The surface this nanobody covers is a patchwork of strand, loop and short helix, with polar side chains and exposed backbone among a few nonpolar spots. It belongs to a polymerase nucleotidyl transferase domain-containing protein from an unclassified Limnothrix. Every structure and binding effect here is a computed prediction and may be mistaken.

The target: MPPLPFDVDRLITLCQAHHVCKIGLFGSMARGEATDNSDIDLVVTFDRPTSLLACIALEQALAAALDRPVDLLTEGAISPYLRNDILSELKIIYDANQDSQKLDFVNHEKIQ

The starting nanobody: EVQLVESGGGLVQAGGSLRLSCVASGITIDDNYMAWYRQPPGNERDWVATIRVSTINYADSVKGRFTVSRDNAKNTLYLQMNSLEPEDTATYYCWDSGYQIWGQGTLVTVSS

Backbone model:
Amino acid sequence: MPPLPFDVDRLITLCQAHHVCKIGLFGSMARGEATDNSDIDLVVTFDRPTSLLACIALEQALAAALDRPVDLLTEGAISPYLRNDILSELKIIYDANQDSQKLDFVNHEKIQ
Amino acid sequence: EVQLVESGGGLVQAGGSLRLSCVASGITIDDNYMAWYRQPPGNERDWVATIRVSTINYADSVKGRFTVSRDNAKNTLYLQMNSLEPEDTATYYCWDSGYQIWGQGTLVTVSS
Repeated sequence: MPPLPFDVDRLITLCQAHHVCKIGLFGSMARGEATDNSDIDLVVTFDRPTSLLACIALEQALAAALDRPVDLLTEGAISPYLRNDILSELKIIYDANQDSQKLDFVNHEKIQ
Repeated sequence: EVQLVESGGGLVQAGGSLRLSCVASGITIDDNYMAWYRQPPGNERDWVATIRVSTINYADSVKGRFTVSRDNAKNTLYLQMNSLEPEDTATYYCWDSGYQIWGQGTLVTVSS
């Protein structure tokens, strides 16, 4: 995956603080097509029940911390019409359950 | 439509055993983050156990007595409950992280 134009470690740290255990990147940044104004498009998995209000709060905190718009989805929130497209380009940048216990987010985009 | 359906609850004497089932439909549960919760009569819903891809965590009150397992071929999550105590009396719920959904619950009553 090409270098990302935002602080990946900060993204992961904030998400972990909000009980996120898996982070996937999609959209222009996952495809290597990001511009200066591109949004950060994420699919996240929480390790516990999480309210809509808490999801919105995390989305807003990420946008502020990373100084660009963030679109944060859970798997269940993905539109059925876009689901296959989003999942086919998804690049896992953090997974608490990785076997190596070492995150290698650069290598996760070799799905294509 | 995505659903979780719990079953296997019932009346059992203290020291007894039950196995609860949670059958998923509309999703494949392979490697999903899932959990069991329970709600004692008149109380809030308490965490019991979580299964992630390679890791299972238990609440201290059930460690050594309860075991979570998953049968991907049947799309079913199990909770094996041994050495049951009256304090285990509750409605037991299955939860899926990806869709943030609950089952309707199955009642377990442990008589002394």

Residues are numbered sequentially along each chain, without an antibody numbering scheme. Every change is made in the binder.

At the start, the binder's Tyr33, in CDR1, rests against the target's Cys21 and Thr45 and hydrogen bonds to its Asp95 and Asn97. Framework residues Tyr37 and Trp102 meet target Pro49, while Trp95 of CDR3 covers the target loop from Asp47 to Pro49. Further along CDR3, Ser97, Gly98 and Gln100 hydrogen bond to the target backbone at Phe46, Gly76 and Thr50, respectively. Tyr99 lies against target Gly76 and hydrogen bonds to Arg83. This design serves as the current lead until a mutant beats it.

With Tyr33→Leu and Trp95→Met, the predicted complex seems more loosely bound. The mutant cannot be placed reliably, so its contacts are unknown. It gives up two aromatic rings at once, one over target Cys21 and Thr45 and one over the Asp47 to Pro49 loop, and their effects cannot be separated.

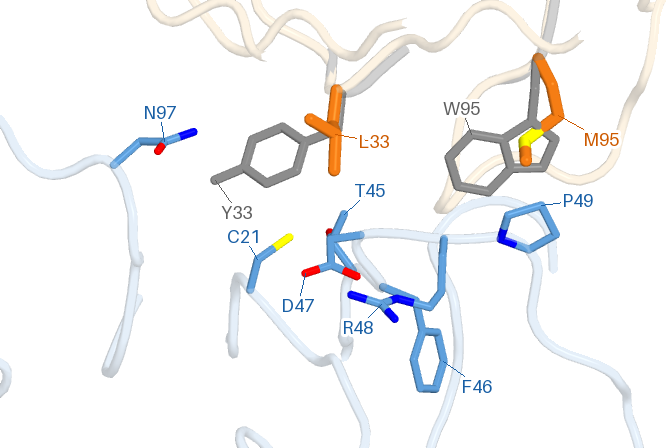
Tyr33→Leu and Trp95→Met overlaid on the earlier pose near target Cys21, Thr45 and Pro49, with old side chains gray, new ones orange and target residues blue. Dashes in these pictures mark polar contacts in a single prediction; a bond that most other predictions lack is treated as absent in the text.

The predicted affinity of the Tyr33→Thr, Trp95→Gln mutant comes out behind the current lead, again with an uncertain pose. Both replacements are smaller and polar. Glutamine probably cannot match the broad face that tryptophan offers target Pro49, though either change could be responsible.

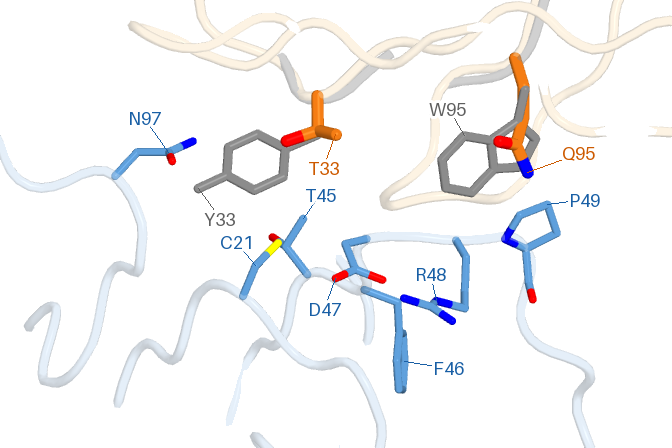
Tyr33→Thr and Trp95→Gln overlaid on the earlier pose, beside target Cys21, Thr45 and Asp47 to Pro49.

The predicted effect of Tyr99→Thr is that binding gets weaker. No dependable pose emerges. Threonine is short and branched, and presumably cannot both cover target Gly76 and reach Arg83 as the tyrosine does.

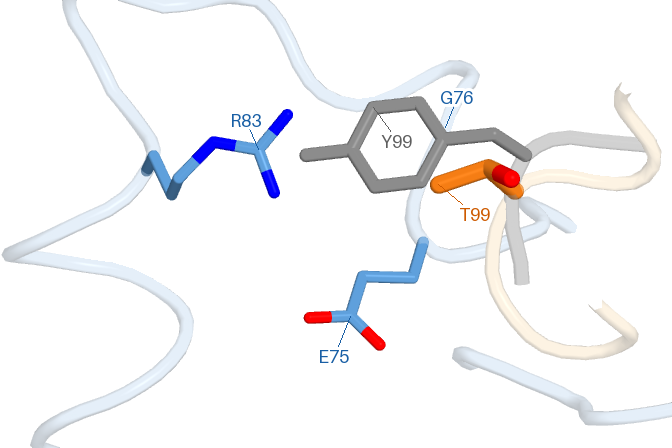
Tyr99→Thr near target Glu75, Gly76 and Arg83.

According to the prediction, Ser54→Asp with Tyr99→Gln makes the binder about as good at holding the target as before. The pose shifts, and CDR2 position 54, previously without a steady partner, now grazes target Asp104. Gln99 only brushes Gly76 and lacks the bond to Arg83. These thinner contacts do not explain the tie, and the starting design stays in front.

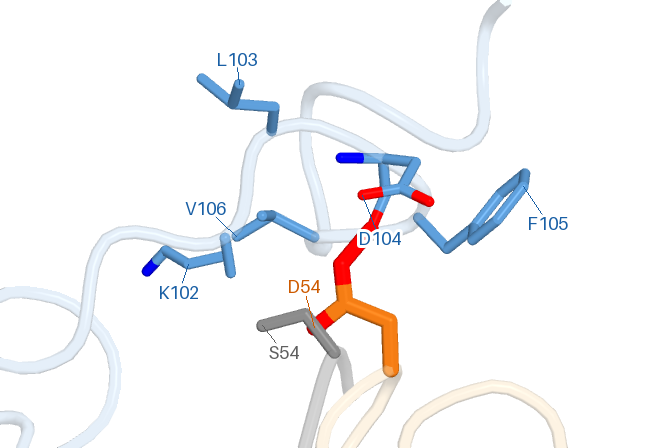
Ser54→Asp near target Lys102 to Val106, with the old binder overlaid on the new pose.

With Val53→Thr and Tyr99→Lys, the modelled complex seems less tightly bound, and its geometry is unresolved. Val53, in CDR2, has only a glancing contact with target Asn97 to lose. Lysine trades a ring for a positive charge near target Arg83, a plausible but unproven cause.

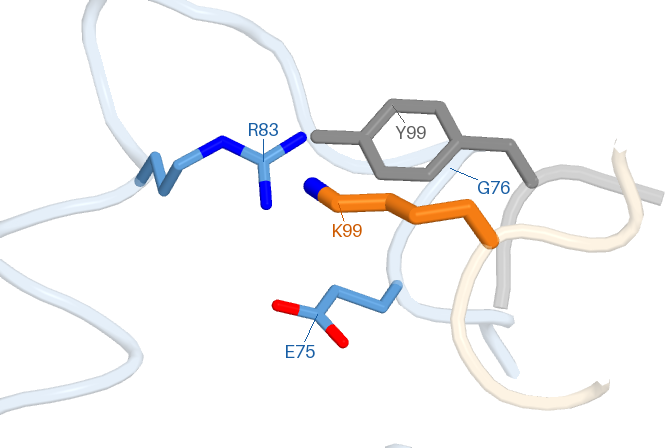
Tyr99→Lys beside target Glu75, Gly76 and Arg83.

Set against the current lead, the Thr28→Val, Val53→Gly mutant comes out ahead in predicted affinity. Position 28, in CDR1, has no steady contact either way, and Gly53 merely skims target Asn97, as valine does. But the pose shifts, and the backbone of binder Arg52 gains a hydrogen bond to Asn97. Glycine's flexibility may let CDR2 settle closer, although neither change is tested alone.

Both changes carry forward. In this new lead, Tyr33 keeps its packing without its earlier hydrogen bonds, and Tyr99 also leans on target Glu75.

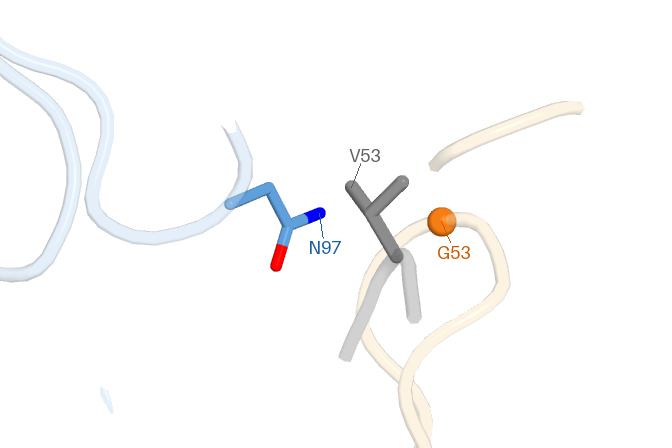
Val53→Gly next to target Asn97.

The expected effect of Gln100→Glu is that binding gets much weaker, with no trustworthy pose. Gln100 hydrogen bonds to the backbone of target Thr50. Glutamate has nearly the same shape, but it is charged and cannot donate a hydrogen bond, so the amide chemistry appears to matter.

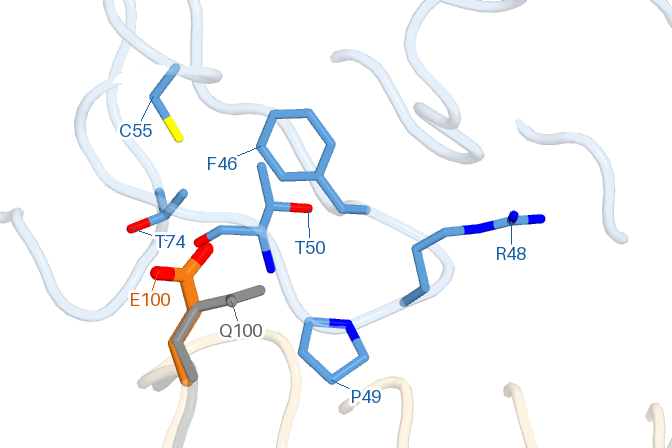
Gln100→Glu among target Phe46, Arg48, Pro49, Thr50 and Thr74.

By the prediction, Tyr58→Glu with Tyr99→Gly makes the binder far worse at holding the target. Where it would sit is unclear. Tyr58, in CDR2, has no steady target contact, so suspicion falls more on Gly99, which leaves no side chain for target Glu75, Gly76 or Arg83.

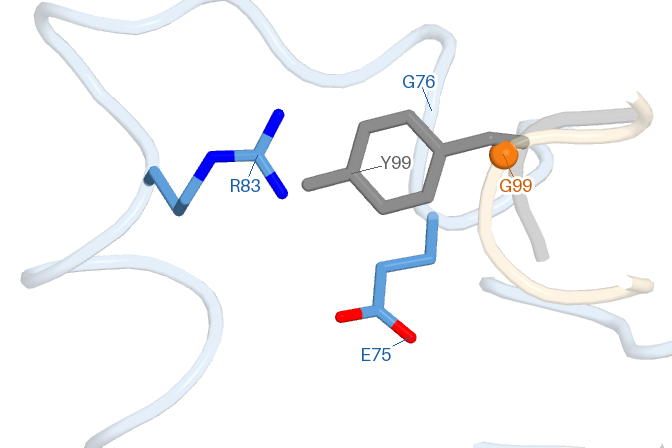
Tyr99→Gly overlaid on the earlier pose, near target Glu75, Gly76 and Arg83.

With Thr50→Met and Tyr99→Gln, the computed complex seems more loosely bound. The binder adopts a different pose, where Met50 in CDR2 grazes target Thr35 and Gln99 has no lasting partner. That faint new contact seems poor compensation for the tyrosine's packing and hydrogen bond. Gln99 has also appeared in a tie, so its partner change or the background may matter.

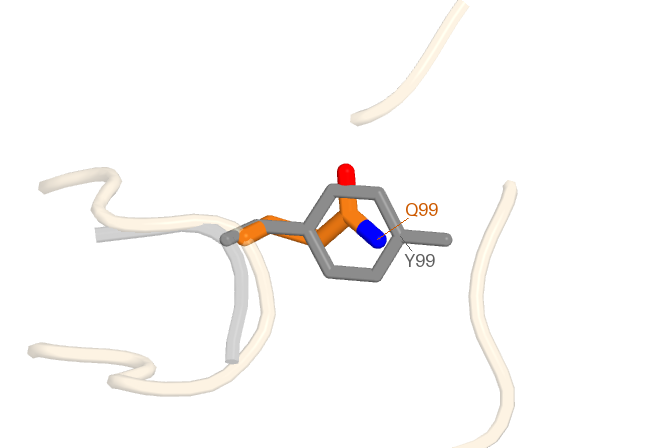
Tyr99→Gln with the old binder overlaid on the new pose, and no target residue close enough to draw.

The predicted affinity of the Gly98→Tyr, Tyr99→Ser mutant falls far behind the current lead, and its pose is doubtful. A bulky ring arrives where the binder's backbone bonds directly to that of target Gly76, while the ring next door disappears. Crowding, lost packing or both could account for it.

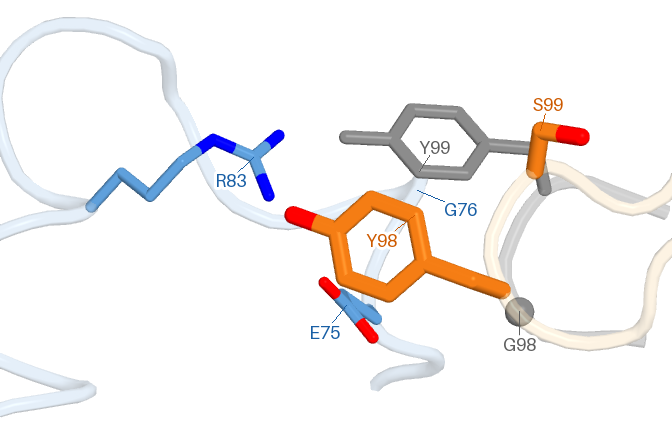
Gly98→Tyr and Tyr99→Ser overlaid on the earlier pose, by target Glu75, Gly76 and Arg83.

The predicted result of Thr50→Ile with Tyr99→Asn is much weaker binding. No convincing placement is found. The binder's Thr50 has no steady contact to lose, though isoleucine could disturb its surroundings, and asparagine offers target Glu75 and Gly76 much less surface than tyrosine.

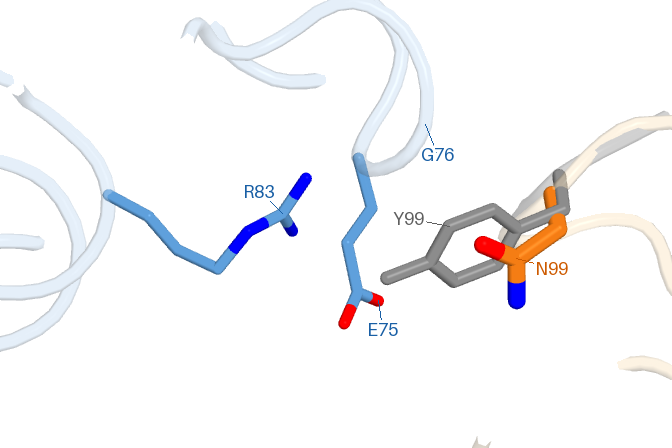
Tyr99→Asn overlaid on the earlier pose, facing target Glu75, Gly76 and Arg83.

According to the prediction, Tyr33→Arg with Arg52→Asn makes the binder worse at holding the target. Arg33 keeps contact with target Cys21 but exchanges Thr45 for Asp47, without forming a salt bridge. Asn52 rests against target Asn97, lacking both hydrogen bonds that Arg52 makes there. The pose shifts and Tyr99 loses its bond to Arg83, so the cost may be spread across the interface.

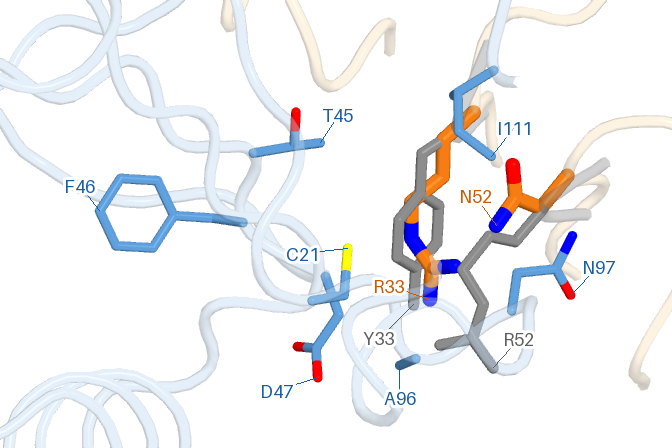
Tyr33→Arg and Arg52→Asn near target Cys21, Thr45, Asp47 and Asn97.

With Gly98→Gln, the predicted complex seems far more loosely bound. Locally the change looks attractive: glutamine keeps the backbone bond to target Gly76 and adds packing and a hydrogen bond with Glu75. But the pose shifts, Tyr33 leaves target Thr45, and Ser97 loses its bond to the Phe46 backbone. Making room for a long side chain apparently costs more than its new contacts return.

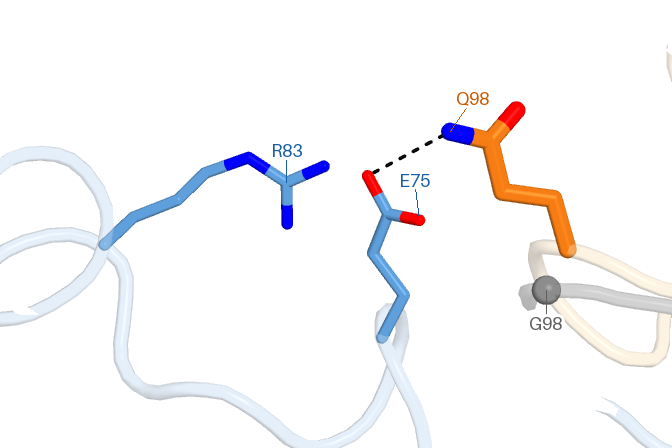
Gly98→Gln with target Glu75 and Arg83.

In predicted affinity, the Arg52→Leu, Tyr99→Glu mutant comes out far behind the current lead. Its pose cannot be trusted. Leucine's side chain cannot hydrogen bond to target Asn97, and glutamate replaces a ring with a negative charge near target Glu75. Either could hurt.

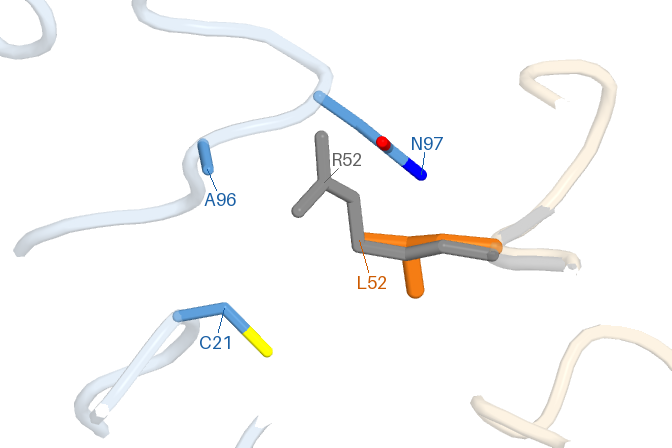
Arg52→Leu overlaid on the earlier pose, near target Cys21, Ala96 and Asn97.

The expected effect of Tyr33→Leu alone is that binding gets much stronger. Leucine keeps contact with target Thr45 and moves from Cys21 to Asp47. As the pose shifts, Arg52 gains a salt bridge with target Asp95, and the Gly98 backbone gains a hydrogen bond to Thr74. A compact nonpolar side chain seems to let the whole binder seat better.

This mutant becomes the current lead. The same change was part of the first mutant, which now casts suspicion on Trp95→Met, although the backgrounds differ.

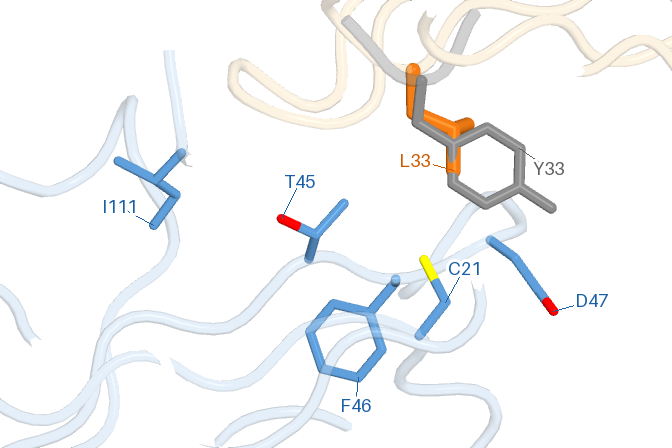
Tyr33→Leu beside target Cys21, Thr45, Phe46 and Asp47.

The prediction has Arg52→Asn with Gly98→Ala making the binder better at holding the target. Asn52 gives up the salt bridge to target Asp95 but bonds to Asn97 through its backbone, and binder Thr55 gains a hydrogen bond to Asn97 too. Ala98 keeps both backbone bonds, to target Thr74 and Gly76, and its methyl group may steady the loop without crowding it.

The credit cannot be divided, especially as Asn52 also appears beside Arg33 in a mutant predicted to be weaker. Both changes join the lead, in which Tyr99 now contacts only Gly76.

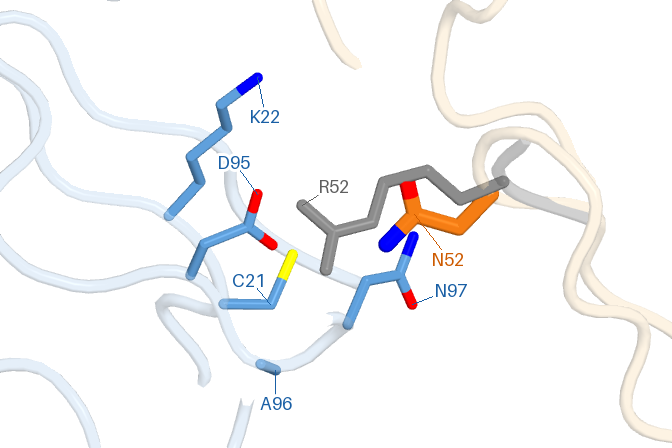
Arg52→Asn near target Cys21, Asp95, Ala96 and Asn97.

With Ser97→Thr and Tyr99→Thr, the modelled complex seems far less tightly bound. Thr97 keeps the bond to the target's Phe46 backbone and adds contact with Thr45, but Leu33 loses its own contact there, perhaps displaced by the extra methyl group. Thr99 has no steady hold on the target, in keeping with the earlier predicted loss from that change alone.

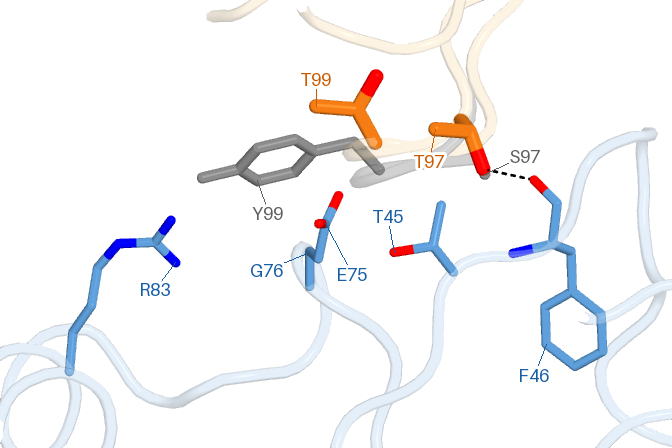
Ser97→Thr and Tyr99→Thr near target Thr45, Phe46, Gly76 and Arg83.

The predicted affinity of the Tyr99→His mutant comes out about even with the current lead. Histidine lies against target Gly76 just as tyrosine does. Glycine has no side chain, so it leaves a flat stretch of backbone that either ring can apparently cover. With no gain, Tyr99 stays.

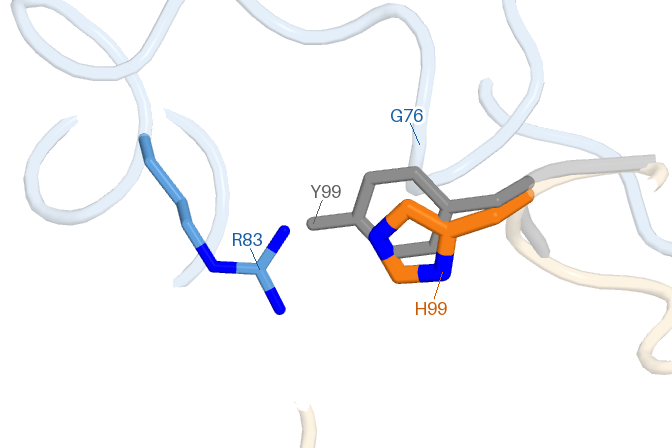
Tyr99→His next to target Gly76 and Arg83.

The computed effect of Thr50→Ala with Ser97→Tyr is that binding gets much weaker, and the pose becomes uncertain. The binder's Thr50 has only a slight contact with target Asp47. Ser97 bonds directly to the Phe46 backbone, where a tyrosine probably cannot fit, making it the likelier cause.

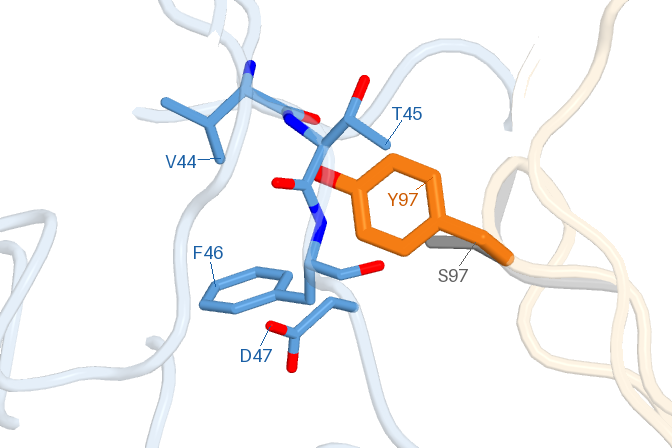
Ser97→Tyr overlaid on the earlier pose, against target Val44 to Asp47.

The best design overall carries Thr28→Val, Tyr33→Leu, Arg52→Asn, Val53→Gly and Gly98→Ala. It is predicted to bind far better than the start, and its interface is modelled with confidence.

Its sequence: EVQLVESGGGLVQAGGSLRLSCVASGIVIDDNLMAWYRQPPGNERDWVATINGSTINYADSVKGRFTVSRDNAKNTLYLQMNSLEPEDTATYYCWDSAYQIWGQGTLVTVSS

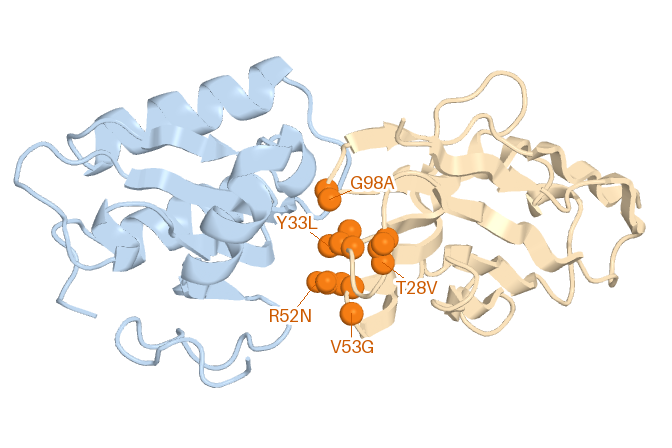
The whole final complex, with the target pale blue, the binder pale orange and side chains that differ from the start as orange spheres.

For this target, the predictions favor a close fit to exposed backbone, supported by well-sized packing residues. At binder position 33, that means leucine against target Thr45 and Asp47, the one large gain traced to a single change. Around target Pro49, they favor keeping Tyr37, Trp95 and Trp102, though Trp95 is only replaced alongside another change and the other two are untested.

In CDR3, the favored pattern is a small serine at 97 for the target's Phe46 backbone, alanine or glycine at 98 for Thr74 and Gly76, and neutral glutamine at 100 for the Thr50 backbone. Position 99 does most reliably with a ring, tyrosine or histidine, over Gly76, although glutamine ties in one pairing. In CDR2, Asn52 and Thr55 supply hydrogen bonds to target Asn97, with Gly53 alongside.

The predictions argue against bulk at 97 or 98, glutamate at 100, and small or charged replacements at 99. They also discourage judging a change by its own contacts, because a side chain that gains a bond here can still pull its neighbors off the target.